Scientist: The target is a YbaK/aminoacyl-tRNA synthetase-associated domain-containing protein from Actinomycetes.

Target sequence: MENPSRTPPPLPPAAALLAAVGVEFVVHRHVEIRTEADIRERTGFTPENIKNSLRTMAFTAGHETLALAAIPGLERLRYGRLAAALGVSRSALKPADEAGLARLGMECGGVSPVCGDPSVTVVFDAAVLRMGRVLFGSGRPDSTVEADAAELIRIVPGAIVTDITST

Starting minibinder: MRIEVIIYPRTEDRAQIYLRIYDDDGEIVLEFVFTRNPRDEDDIRRVLREKLREVLRRHGLEDLVDRLFEALDEALERERFRSR

Co-folded model of the target and the binder:
């Protein structure tokens, strides 16, 4: 029987969603990430950790539709391929601003591919399936989540998995 | 560094297990979280042997492994006593 009078220990947004579905994860706490250089220089992550990270970017895709794209951290996103996956023209993709991130429950420097809102389309680059344990945004700039990439794809409703990088 | 293990029961058969490592200033630097049946202690230890060592190795903390298992054993003992 659940103990409803107790509250769980606090977690950043992405980790809270993983905990709710029973996926194992690690939360790493660090200084706020404001730039990509902060990841390499101020988090304590090794080059191997960073090689096995996801870069997640948020977009508006047409009017009020939000989308997330998650790619291997060392790769480059092909905007045309992302637009095709979302069924929109290339010109309809625009980076989400701070208001868009707030609608996702996320802050700059913490964009996550783990999103529970079914109206948000999440696209994972096909290579992500084979990465094993990955680092990714928590929803907050001062923490990073680590979990199995295939588990992430499994739990995101309606996730699209397709080639969106410049390989 | 200080280590804390929290067992948070969700249902009779499921508990969230939080393993926290704190720095000398009392801030959490790493938190490992998983969900298992709290009465199956051997399975919980297996998860830590199989997954936690790898996580600690990748972050240069594998010298903490024995202390983490000691903290886990203490937390499991408290849960056995509480559930009587």
């Amino acid at each position: 029987m659940e103990n409803p009078s107790r509250t769980p220990p606090p977690l950043p947004p992405a980790a809270a969603l993983l905990a709710a579905v029973g996926v194992e994860f690690v939360v790493h706490r660090h200084v706020e990430i404001r730039t990509e250089a902060d990841i390499r220089e101020r988090t304590g992550f090794t080059p191997e950790n960073i090689k096995n990270s996801l870069r997640t970017m948020a977009f508006t895709a047409g009017h009020e539709t939000l989308a997330l794209a998650a790619i291997p951290g060392l790769e480059r996103l092909r905007y045309g391929r992302l637009a095709a996956a979302l069924g929109v023209s290339r010109s309809a993709l625009k980076p989400a601003d701070e208001a868009g991130l707030a609608r996702l429950g996320m802050e700059c420097g913490g964009v996550s591919p783990v999103c529970g809102d079914p109206s948000v389309t999440v696209v994972f680059d096909a290579a992500v399936l084979r990465m094993g344990r990955v680092l990714f945004g928590s929803g907050r700039p001062d923490s990073t989540v680590e979990a199995d990439a295939a588990e992430l794809i499994r739990i995101v409703p309606g996730a699209i998995v397709t080639d969106i990088t410049s390989t | 560094m200080r280590i804390e293990v929290i067992i948070y029961p969700r249902t009779e058969d499921r508990a969230q297990i939080y393993l926290r490592i704190y720095d000398d200033d009392g801030e959490i630097v790493l938190e490992f979280v998983f969900t298992r049946n709290p009465r199956d202690e051997d399975d919980i230890r297996r998860v830590l042997r199989e997954k936690l060592r790898e996580v600690l190795r990748r972050h240069g903390l594998e010298d903490l492994v024995d202390r983490l298992f000691e903290a886990l054993d203490e937390a499991l003992e408290r849960e056995r006593f509480r559930s009587r």

Every structure and binding effect we discuss is computed, not measured.

Take L30Y with V55I. Binder L30 rests against the target's V26 and H28, and binder V55 against V26. Would you tag the prediction better, worse or a tie?

Colleague: Worse, so the starting design remains the current lead. Y30 keeps only H28, and I55 loses its contact. Uncovering the target's hydrophobic V26 probably hurts, though I can't separate the swaps.

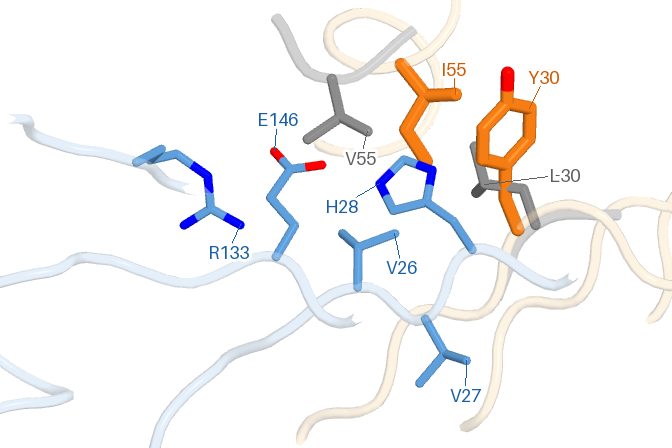
Binder swaps L30Y and V55I with target V26, H28, R133 and E146, showing old side chains in gray, new ones in orange and target residues in blue. Throughout, dashed lines are the polar contacts of just the one model drawn; the text counts only contacts that most of the models share.

Scientist: Consider Y18L with E31F. Binder Y18 touches target L11, while E31, in the third strand, hydrogen-bonds backbone to backbone with target V27 and forms a salt bridge with R29. Is predicted binding better, worse or the same?

Colleague: Far worse, with no reliable placement of the binder. Phenylalanine cannot make that salt bridge, and leucine has less reach than tyrosine; either could matter.

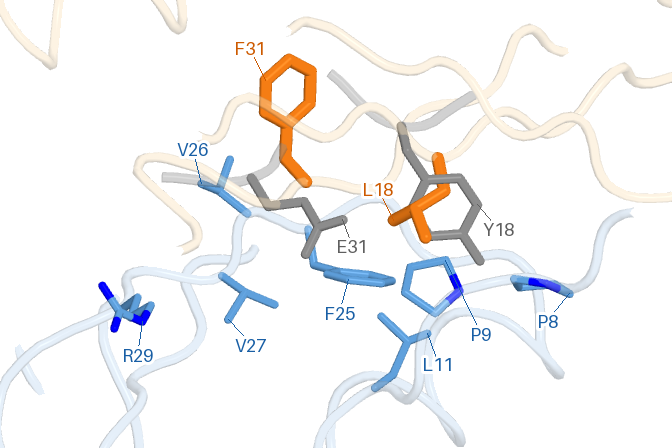
Binder E31F and Y18L with target L11, V27 and R29.

Scientist: Binder E12 sits in a loop with no lasting target contact. Is E12Y predicted to improve binding, or is it a liability?

Colleague: Neither; it's about neutral and isn't kept. Tyrosine finds no partner either. Elsewhere, binder R58 loses its salt bridge to target E146 but also leaves the like-charged R133, changes that may offset each other.

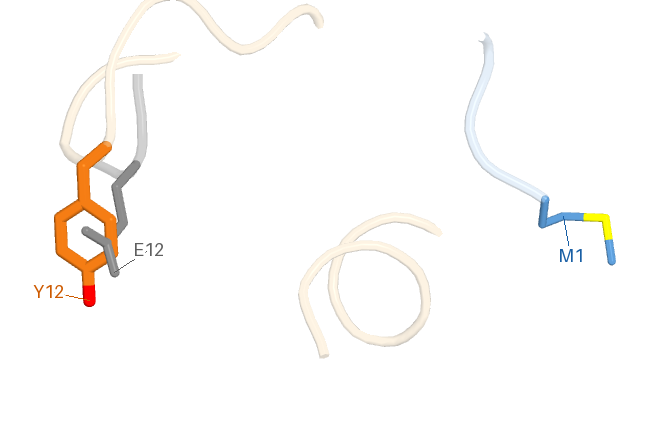
Binder E12Y with target M1.

Scientist: What about Y8L with E50D? Binder Y8 lies along target R6, T7 and P8 and hydrogen-bonds to the R6 backbone; E50 is off the interface. Can the pair be regarded as beneficial?

Colleague: No, it is predicted to be detrimental. L8 retains only P8, and D50 stays off the target. Lost coverage could be responsible, but so could aspartate's poorer fit in a helix.

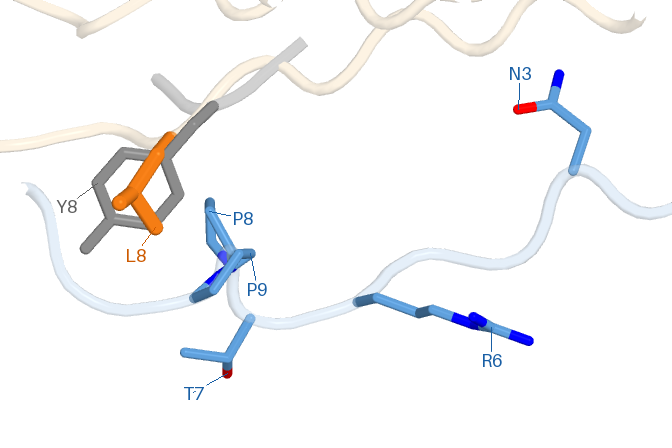
Binder Y8L with target R6, T7 and P8.

Scientist: Binder V29 pairs its backbone with that of target R29. Would V29S be worth keeping?

Colleague: No, predicted binding declines, and the docking becomes uncertain. Serine has the same backbone groups, but branched, hydrophobic valine favors a strand, so I suspect it holds those groups in position.

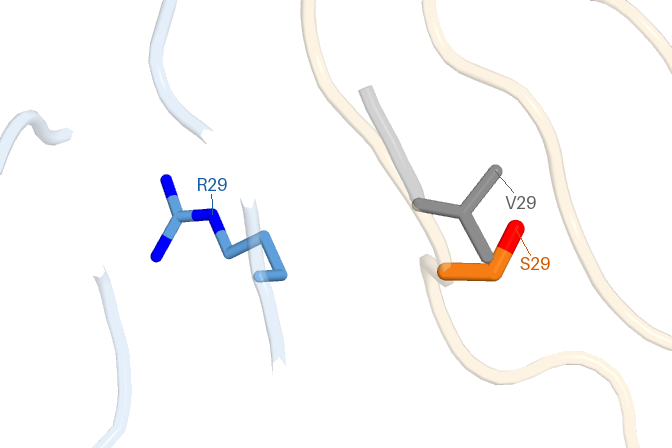
Binder V29S with target R29.

Scientist: Binder I28, in the loop just before that strand, leans on target R29. True or false: the I28L variant is predicted to bind less tightly than the current lead.

Colleague: False; it is predicted to bind more tightly and becomes the current lead. L28 only grazes R29, and binder Y8 loses its hydrogen bond to target R6, so the contacts don't explain the gain.

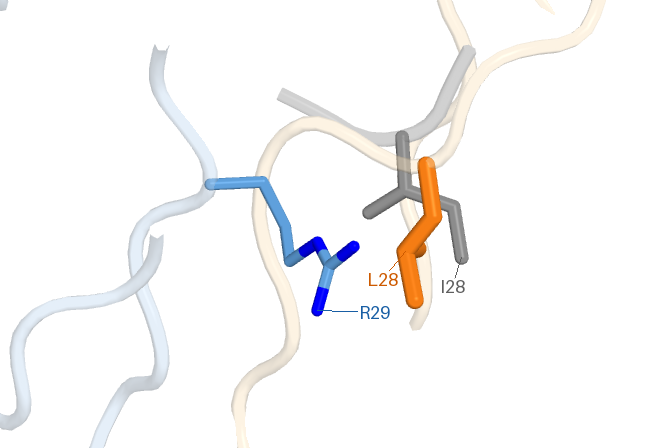
Binder I28L with target R29.

Scientist: Now L28G with V33Y. Binder L28 grazes target R29, while V33 pairs backbones with target F25 and sits against its ring. Better, worse or a tie?

Colleague: Far worse in the prediction, with no dependable binding arrangement. Glycine may loosen the loop, or tyrosine may crowd F25 and disturb the strand pairing.

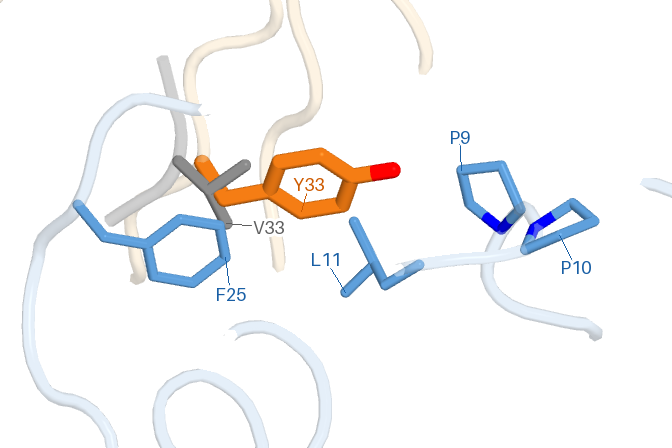
Binder V33Y with target P9, P10, L11 and F25.

Scientist: Take E4K with E31R. Binder E4 has no regular partner on the target, and E31 bonds to the backbone of target V27. How does this variant compare with the current lead?

Colleague: It is predicted to bind far more weakly, and its position is unresolved. Both swaps turn negative charges positive. Repulsion between binder R31 and target R29 is plausible, though E4K may contribute.

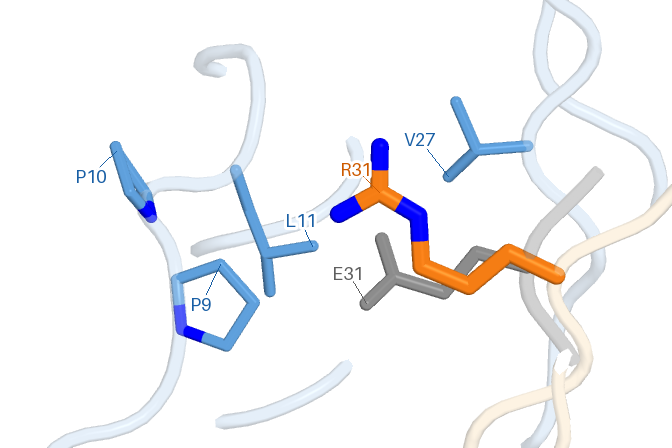
Binder E31R with target L11 and V27.

Scientist: Binder Y18 now touches target P9 and L11, and L30 covers target V26 and H28. Does Y18W with L30Q improve predicted binding, or is it a liability?

Colleague: It's a serious liability, and no trustworthy complex emerges. Glutamine puts a polar group on a hydrophobic patch, while tryptophan may be too bulky. Neither is tested alone.

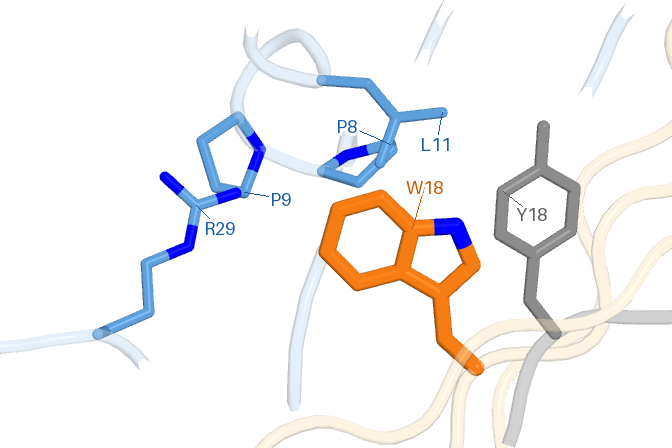
Binder Y18W with target P8, P9, L11 and R29.

Scientist: Can R20K with L28K be regarded as beneficial? Binder R20 rests against target P9, and L28 brushes target R29.

Colleague: No, it is predicted to be strongly detrimental. K20 loses P9, K28 brings positive charge near R29, and binder V29 loses its backbone bond to that arginine. Repulsion may pry open this end of the pairing, though both swaps could contribute.

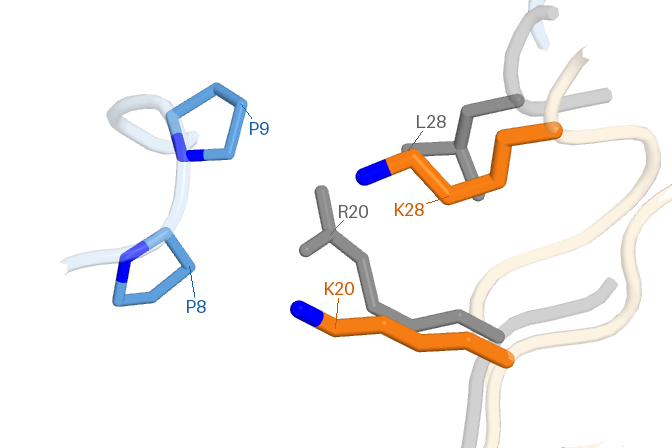
Binder L28K and R20K with target P8 and P9.

Scientist: Would L30N alone be worth keeping? That replaces the binder leucine spanning target V26 and H28.

Colleague: No, predicted binding falls sharply. N30 reaches only V26, while binder V55 slips off V26 and K51 off target E24. A new hydrogen bond from binder R58 to H28 doesn't compensate. Leucine seems to organize a hydrophobic cluster here, consistent with the tyrosine and glutamine variants also losing.

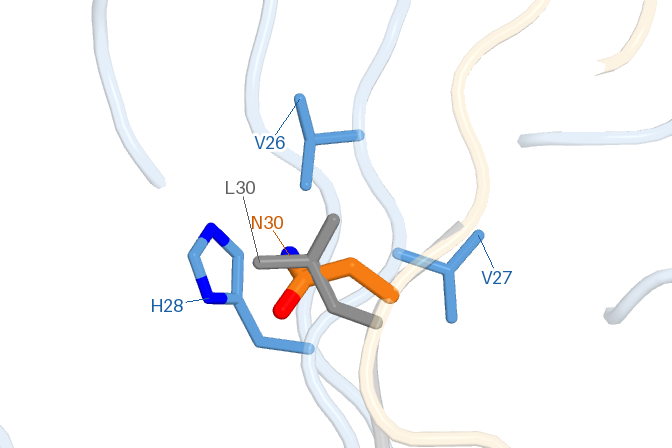
Binder L30N with target V26, V27 and H28.

Scientist: Binder L61, in the second helix, is away from the target. True or false: L61Y weakens predicted binding.

Colleague: False; predicted binding strengthens, making this the current lead. Y61 doesn't engage the target either, so contacts offer no explanation. An effect on the binder's own fold is possible.

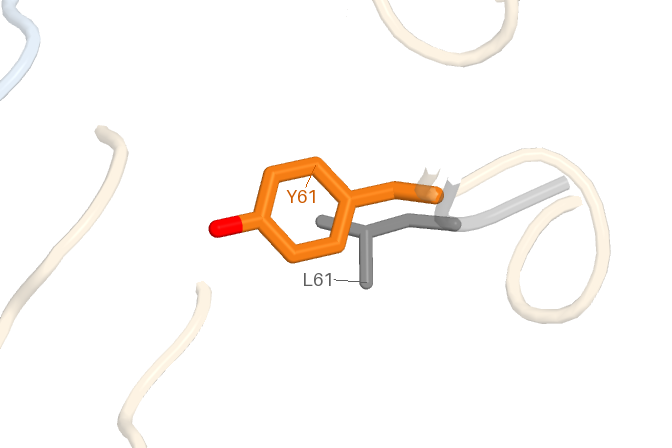
Binder L61Y, with no target residue near enough to draw.

Scientist: Consider V29I with H59Y. Binder V29 pairs with the backbone of target R29. H59, in the first helix, touches target H28, F45 and N49 and hydrogen-bonds to E146. Better, worse or a tie?

Colleague: Better in the prediction, and both swaps join the current lead. I29 preserves the pairing. Y59 keeps histidine's contacts and also presses against E146. Binder K51 gains a salt bridge with target E24, although L30 loses H28. Tyrosine may fill its site more fully, and isoleucine suits a strand, but neither earns the credit alone.

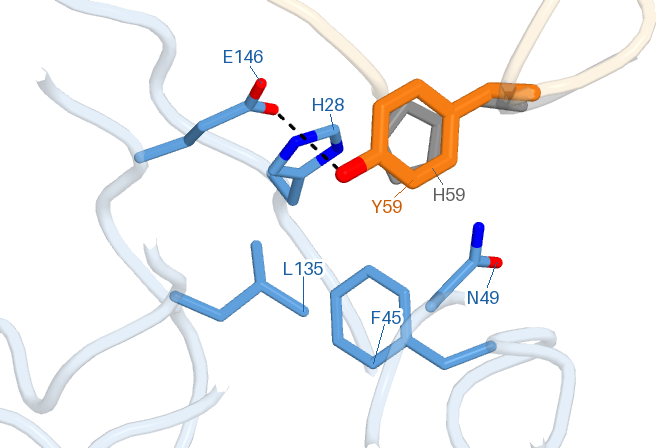
Binder H59Y with target H28, F45, N49, L135 and E146.

Scientist: In this lead, binder L28 rests against target R29, and R82 makes no persistent contact. With L28F and R82Y, is predicted binding better, worse or the same?

Colleague: Far worse. F28 still meets R29 and Y82 reaches target E2, but binder E31 loses the salt bridge it makes with R29 in the current lead. The ring may displace that arginine, though R82Y could share the blame.

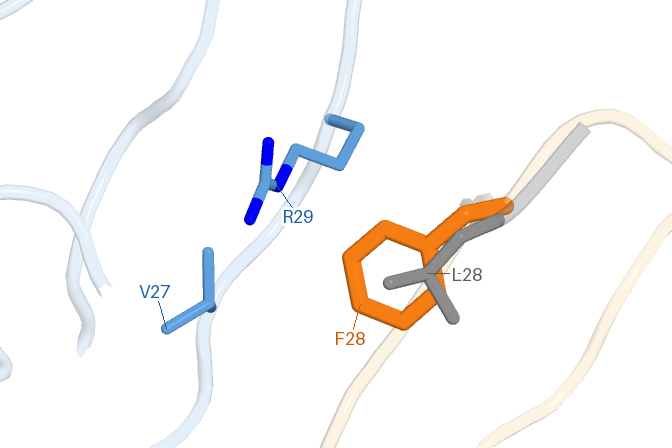
Binder L28F with target V27 and R29.

Scientist: Binder I6, in the first strand, just skims target S5. Is I6E an improvement or a liability?

Colleague: A predicted liability. E6 loses that contact, which seems too faint to explain the result. Replacing a strand-favoring hydrophobic residue with a charge may unsettle the binder's sheet.

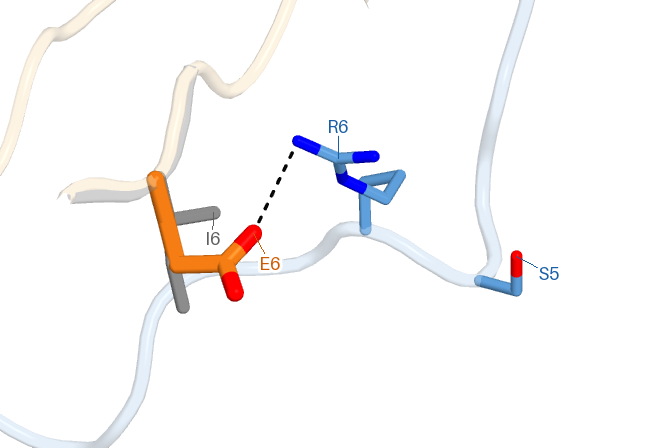
Binder I6E with target S5 and R6.

Scientist: Binder F32 lies across target E24 and V26. Can F32N be regarded as beneficial?

Colleague: No, it is predicted to be highly detrimental. N32 keeps only V26 and the binder shifts, taking its Y18 off target L11 and its V55 off V26. The broad ring probably anchors the interface in a way a small amide cannot.

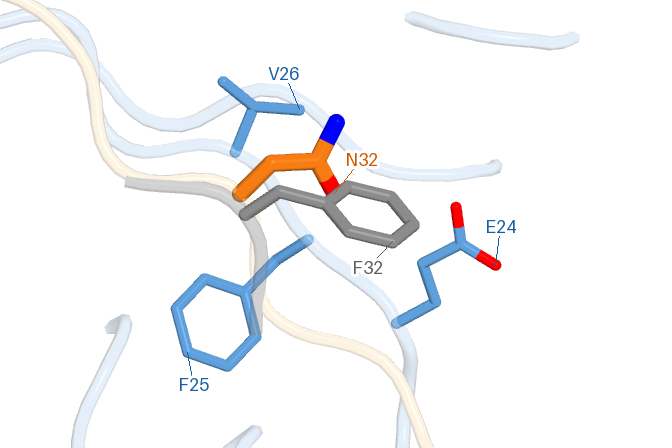
Binder F32N with target E24, F25 and V26.

Scientist: Would L28W be worth keeping, replacing the binder leucine beside target R29?

Colleague: No, predicted binding declines. W28 spreads over target V27, H28 and R29, and binder Y18 adds contacts with target P8 and P9. But R29 now forms its salt bridge with binder E27 instead of E31. The phenylalanine variant also loses the E31 bridge, suggesting that rings here disrupt a useful arrangement, however much surface they cover.

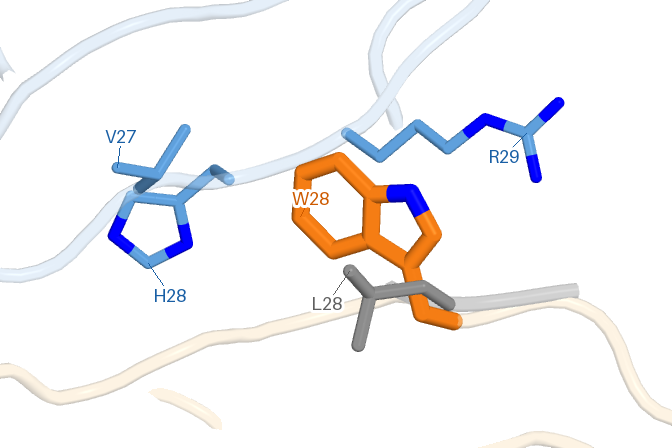
Binder L28W with target V27, H28 and R29.

Scientist: Which design comes out best overall?

Colleague: The one carrying I28L, V29I, H59Y and L61Y. Its predicted binding is far better than the starting design's, and its interface is modelled with confidence.

Final sequence: MRIEVIIYPRTEDRAQIYLRIYDDDGELILEFVFTRNPRDEDDIRRVLREKLREVLRRYGYEDLVDRLFEALDEALERERFRSR

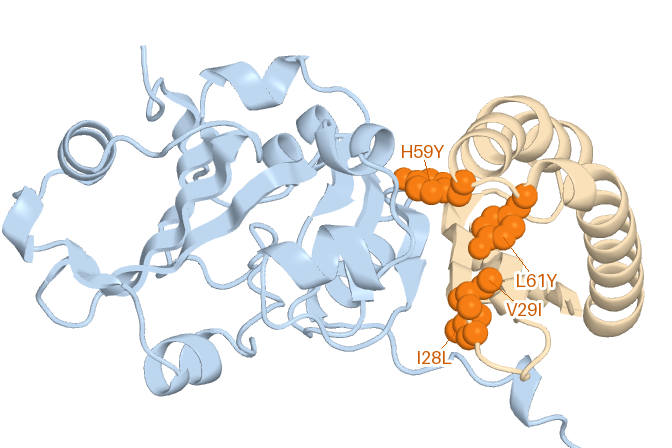
The final complex, with the target in pale blue, the binder in pale orange and side chains that differ from the start as orange spheres.

Scientist: So what does this target want from a binder?

Colleague: The predictions favor a strand laid alongside the target's own, with binder positions 29, 31 and 33 pairing backbones with target R29, V27 and F25. Branched hydrophobic residues suit 29 and 33, and glutamate at 31 complements R29. Between them, binder leucine 30 and phenylalanine 32 cover target V26, joined by V55 from the helix.

Around that core, the favored design has tyrosine 18 against target L11, tyrosine 59 among target H28, F45, N49 and E146, and salt bridges from binder K51 and R58 to target E24 and E146. Leucine at 28 and tyrosine at 61 help for reasons the contacts don't reveal.

The predictions argue against small polar residues at binder positions 29, 30 and 32, glutamate at 6 and bulky rings at 28. Positive charge near target R29 also looks unfavorable, though that evidence comes only from paired swaps.